# Designing a minibinder against ribosomal protein uL1

A glycine lies exposed on one helix of this target, leaving bare backbone amid prolines and methionines. The target is large ribosomal subunit protein uL1 from a Candidatus Bathyarchaeota archaeon, and the binder is a helical protein of 68 residues.

Target sequence: MINTLIEAINMAKNKSKKRNFIQAIELIVTLKGIDIKKPENRIIAKVELPHEIIKRKTKICVIADGDLALKAKDAQADRIISRQDLEKLKDDKKTAKKIANEYDFFLAAADLMPMIGKILGPILGPRGKMPDPVAPSSDINKLIKILRRSILIKMRVSPQVQCIVGSEDMNTRDIAENIMAVINFIDKRFPLAAHLSNIYIKTTMGPAVRVQTSIRR

Starting binder: SEERERLKREVWEEFKRDAKRIWMEMTRKLDEIRGTGDDAARERIYRDFERKYGIKLREYLRKMRELD

The two are predicted to dock like this:
């Protein structure tokens, strides 16, 4: 599998025209035999990758006060929202939407979640950006590091997952290992032996390359 | 001990799954009444979320104290 992915990644890069910028490497997994209209068959999930995606900085917002906020600042969270800041957002939906769009992942003190639900729930819910609760004793630095290596995958409208798994400037084996992490996650939810249709790899603007899933050389 | 820490992680992960389920229920219900202007229904949805989440948070805290 890994060698087949490496070949497909290289082919996708070779078929892509050179650009003035580094393109993302995208994975597309299509599934069969799934009734996507049933809510239980949809996926919105964070997947931790073994390798951080170069040139795509994941932005993390922490909603906290006190010691947890200080620890989040020391861990270099991209934004910290206090209880007082959260109260101000109650009457400023424009700013709340900007924050919801700008940050990829949210962490929140567990005791602030009821207030967050009331103020930000209608905005964060549709975007699939529910803040992860954080216990007071949690190692927030570790949580932030994990999130920086994480991607959000979604399967909601059609039975396919499309996500960014790397960039052109990454080691091809590292990209392949990231792809394996996503494939393994999907396999646990929908066994690929029964449900896999196709796997494609492409650069952002390049043509898709189909991955040979069962061919030995 | 290693077993106690393992049990603490399991209790936390259970709480997170419950919190996510309760949050998703709230957002689904809010979406169902969007545009109706029904402030009483919206307040009931928030209050229901707060109650259910609070029950799970307190249960988590109790279980964590028992493991200490």

That glycine is G117, and like every residue numbered above 68, it belongs to the target. The binder's first helix lays W23 and M26 against it, while the second runs past A110, P114 and K118. All structures and outcomes here come from a model's prediction and scoring of the interface, with nothing measured in a lab.

1. Problem: Binder Y46, in the second helix, rests against target K118. What does Y46M do? Solution: Predicted affinity increases, and this mutant becomes the current lead. M46 keeps K118 and reaches P122, while binder W23 adds L124 and G125. A flexible side chain may let the helices settle closer together.

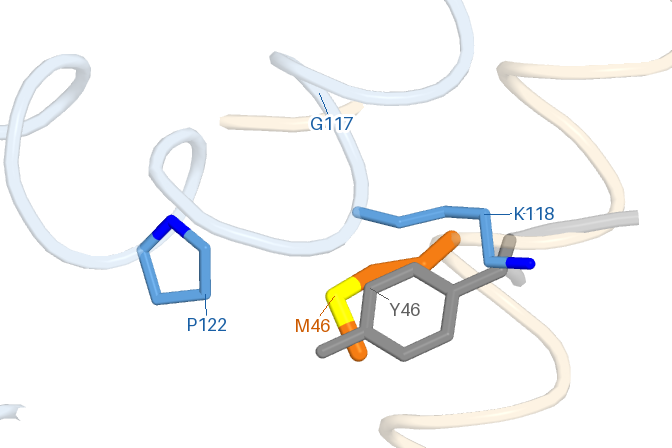
Y46M beside target G117, K118 and P122, with the old side chain gray, the new one orange and target residues blue. Each close-up shows one of several predicted models, with close polar atoms joined by dashes; the text goes by what most predictions agree on, which may be fewer bonds.

2. Problem: Farther along that helix, L57 touches target A110 and D111. How does L57W fare? Solution: It is superior by the score and is carried forward. W57 meets the same partners, and binder W12 gains A110. The broad ring probably covers this edge of the site more fully.

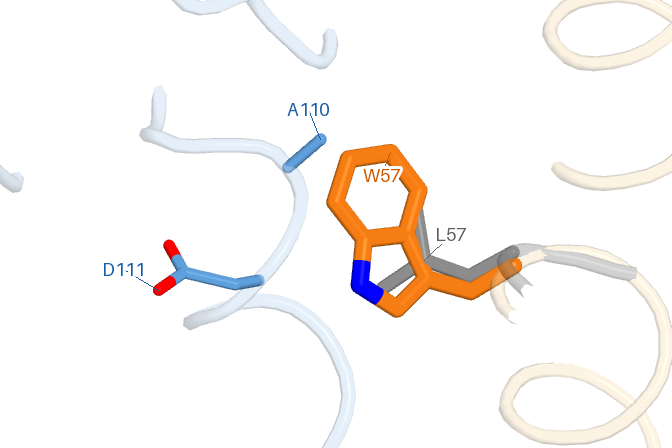
L57W beside target A110 and D111.

3. Problem: F49, in the binder's second helix, lies on target P114 and G117. What comes of adding a hydroxyl with F49Y? Solution: Predicted affinity is about the same, so the current lead stays. Y49 keeps both contacts and hydrogen-bonds to the M113 backbone, perhaps only repaying the cost of taking its hydroxyl out of water.

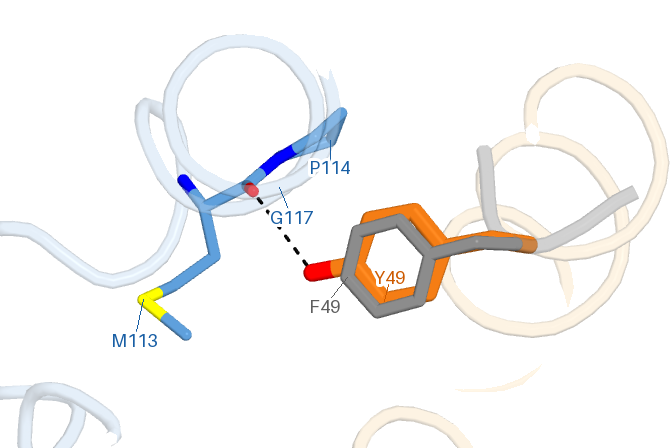
F49Y with target M113, P114 and G117.

4. Problem: K16, in the binder's first helix, grazes target P133. Does K16L alter the prediction? Solution: The change is predicted to be harmless, without benefit, and is not kept. Leucine sits more firmly on P133, but binder W23 loses I116, and the two effects may cancel.

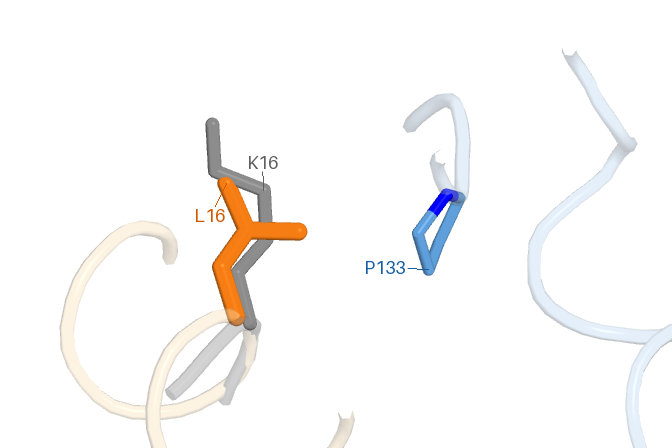
K16L next to target P133.

5. Problem: Binder F49 covers target P114 and G117, while nearby Y53 touches M113 and P114 and hydrogen-bonds to the A110 backbone. What happens with F49S and Y53Q together? Solution: The mutant is about level by the score and is set aside. S49 has no stable contact and Q53 retains only P114. New contacts from binder F15 and M26 may compensate.

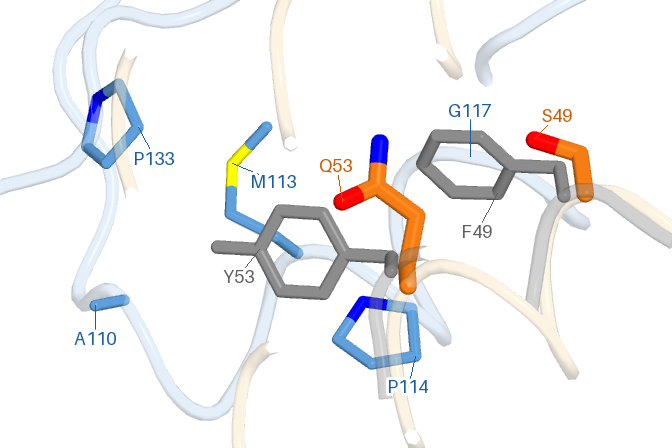
F49S and Y53Q with target A110, M113, P114, G117 and P133.

6. Problem: V11, in the binder's first helix, has no lasting contact with the target. What is the effect of V11A? Solution: Predicted affinity holds steady, and the current lead is retained. A11 also stays clear of the target, which probably explains the tolerance.

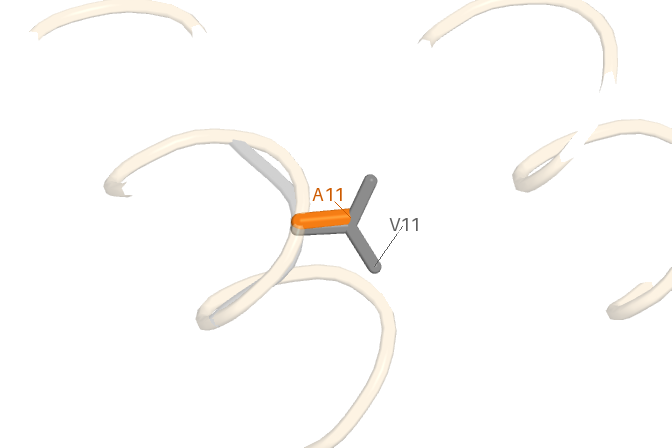
V11A, with no target residue near enough to draw.

7. Problem: Binder W57 lies over target A110 and D111. How does the model judge W57N? Solution: Predicted affinity decreases sharply, so tryptophan stays. Asparagine only brushes D111. Taken with the earlier leucine, this suggests that the position rewards a large nonpolar surface.

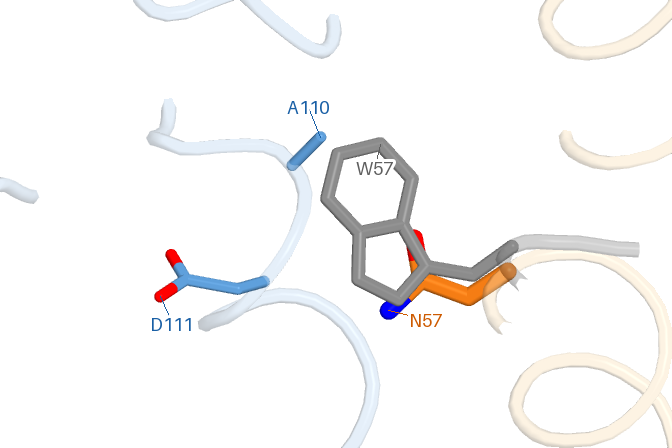
W57N beside target A110 and D111.

8. Problem: F15, in the binder's first helix, makes glancing contact with target A110 and P133. What follows from F15D? Solution: By the model, the mutant is far less likely to bind, and it is dropped. It cannot be placed reliably on the target, so its contacts are unknown. A charge may be costly in these nonpolar surroundings, or the ring may support the binder's own fold.

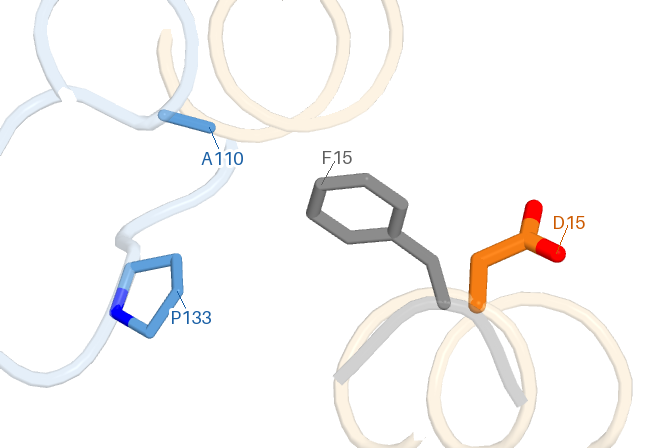
F15D laid onto the earlier design's pose, near target A110 and P133.

9. Problem: Binder W23 spans target M113, I116, G117, G121, L124, G125, M130 and P131. What does W23M do? Solution: It is far inferior by the score and is discarded. Of those partners, M23 keeps only M113, and neighboring contacts rearrange. The glycines probably leave a shallow hollow that a flat ring fills better than a slender chain.

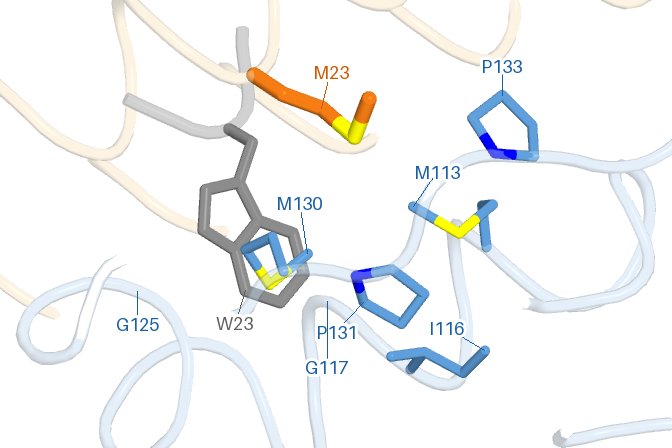
W23M among target M113, I116, G117, G125, M130, P131 and P133.

10. Problem: Binder K20, in the first helix, leans on target M130, while E43, in the second, has no regular target partner. What about K20R with E43K? Solution: The pair is predicted to be harmless but is not adopted. R20 still meets M130, presumably because either long side chain can lie against it, and K43 stays off the interface.

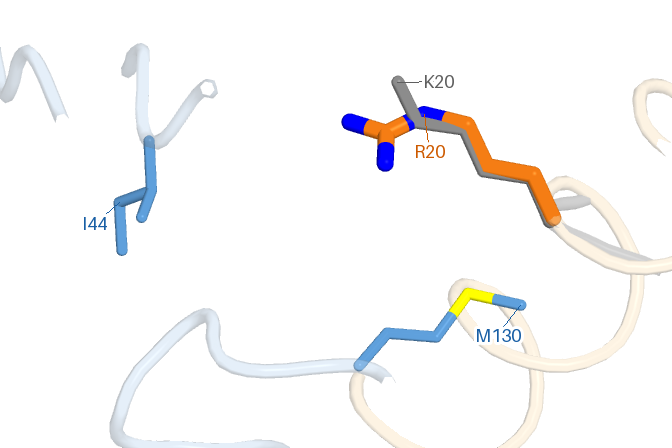
K20R with target residues I44 and M130.

11. Problem: Binder L30, in the first helix, touches target P122, and Y53 meets M113, P114 and the A110 backbone. How do L30Y and Y53M fare together? Solution: Predicted affinity hardly moves, leaving the current lead in place. Y30 keeps P122, and M53 keeps M113 and P114 without the hydrogen bond. Nonpolar contact may be what counts at both positions.

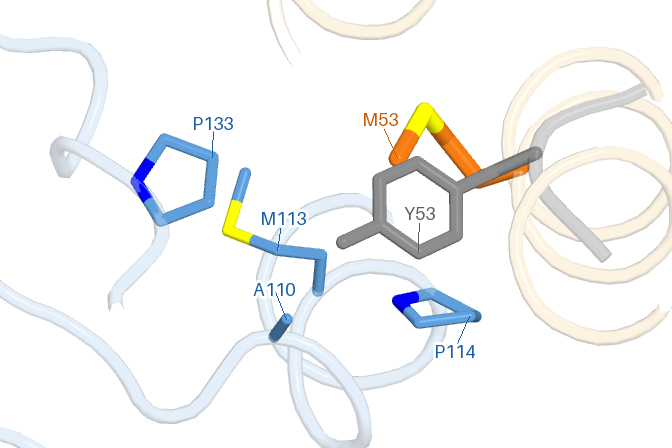
Y53M near target A110, M113, P114 and P133.

12. Problem: Binder M26 rests on target G117, and binder E43 lies off the interface. What results from M26I plus E43D? Solution: The pair is predicted to be very harmful and is rejected. Neither new residue holds a target contact, and binder W23 loses I116 and G117. Isoleucine, branched close to the backbone, may fit poorly here, though this mutant cannot separate the two changes.

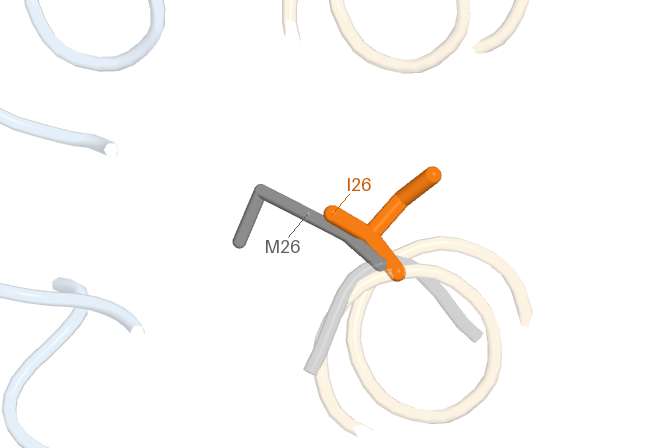
M26I, with the old binder laid onto the new pose and no target residue near enough to draw.

13. Problem: With binder M26 still against target G117, what does M26H do alone? Solution: Predicted affinity decreases greatly, and the change is not kept. H26 touches G117 and hydrogen-bonds to its backbone, but binder W23 loses G125 and M46 loses P122. Burying a polar ring may cost more than the bond returns, though the contacts do not clearly explain so large a drop.

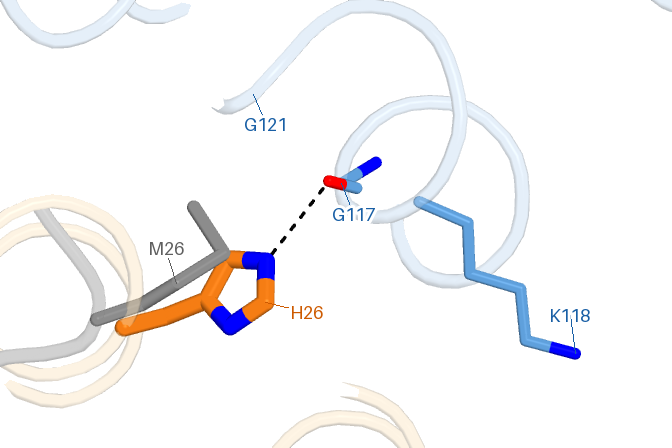
M26H beside target G117, K118 and G121.

14. Problem: Binder W23 covers the target's glycine-rich patch, along with M113, M130 and P131. Where does W23Q leave the design? Solution: It is much less likely to bind, by the model, so W23 remains. Glutamine only skims M113, M130 and P131, and the binder shifts position. As with methionine, the missing ring is the likely cause.

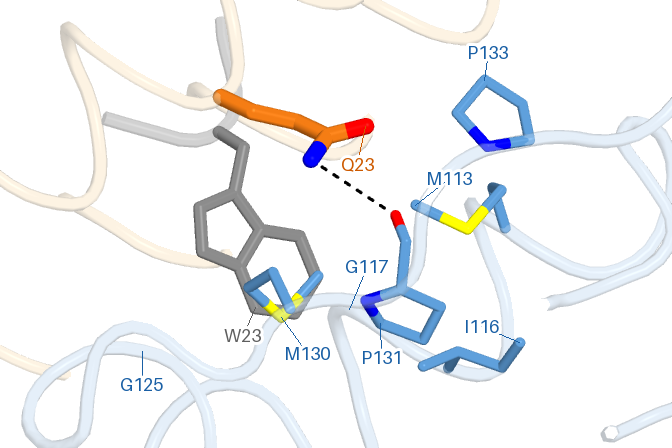
W23Q among target M113, I116, G117, G125, M130, P131 and P133.

15. Problem: Binder M26 contacts target G117, and M46 contacts K118 and P122. What happens with M26Y and M46Y, which restores the starting residue at 46? Solution: The pair is predicted to be helpful and becomes the current lead. Y26 lies on G117 and hydrogen-bonds to its backbone, while Y46 touches K118 and bonds to the P114 backbone. Methionine was preferred at 46 earlier, so the tyrosines may work together, but neither can be credited alone.

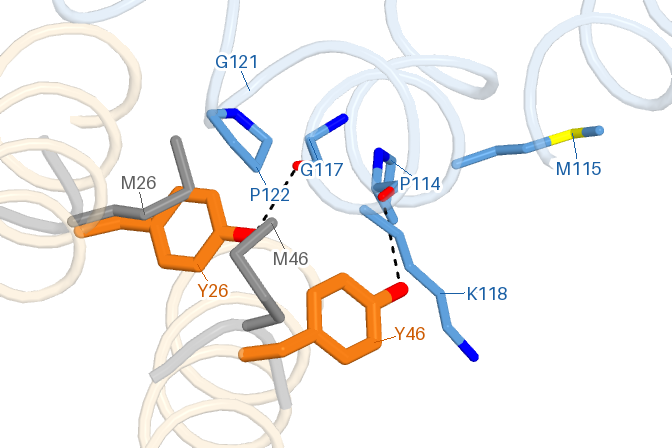
M26Y and M46Y with target P114, M115, G117, K118, G121 and P122.

That last mutant is the best design overall, far superior to the start by the score and with a confidently predicted interface. Because position 46 returns to tyrosine, its net changes are M26Y and L57W.

Final binder: SEERERLKREVWEEFKRDAKRIWMEYTRKLDEIRGTGDDAARERIYRDFERKYGIKWREYLRKMRELD

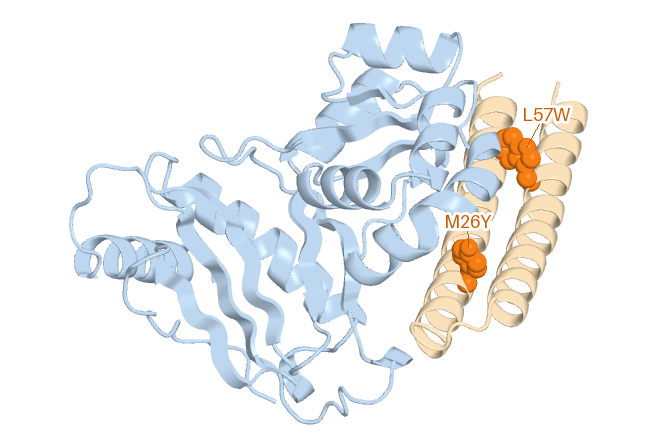
The final complex, with the target pale blue, the binder pale orange and the changed side chains Y26 and W57 as orange spheres.

What does this target want from a binder? The predictions favor broad aromatic rings: tryptophan at binder position 23 over the target's glycine patch, and another at 57 against A110 and D111. They also favor tyrosines paired at 26 and 46, which combine packing with hydrogen bonds to the target's backbone. Binder W12 covers the stretch from P133 to A135, though no mutant tests it.

Other binder positions allow more freedom. Within the combinations tried, 20 accepts lysine or arginine, 30 accepts leucine or tyrosine, and 49 and 53 can give up their rings. The predictions argue against smaller side chains at 23, asparagine at 57, aspartate at 15, and histidine or possibly isoleucine at 26. An added hydrogen bond does not by itself raise predicted affinity, and seems worthwhile only when the surrounding nonpolar surface stays well covered.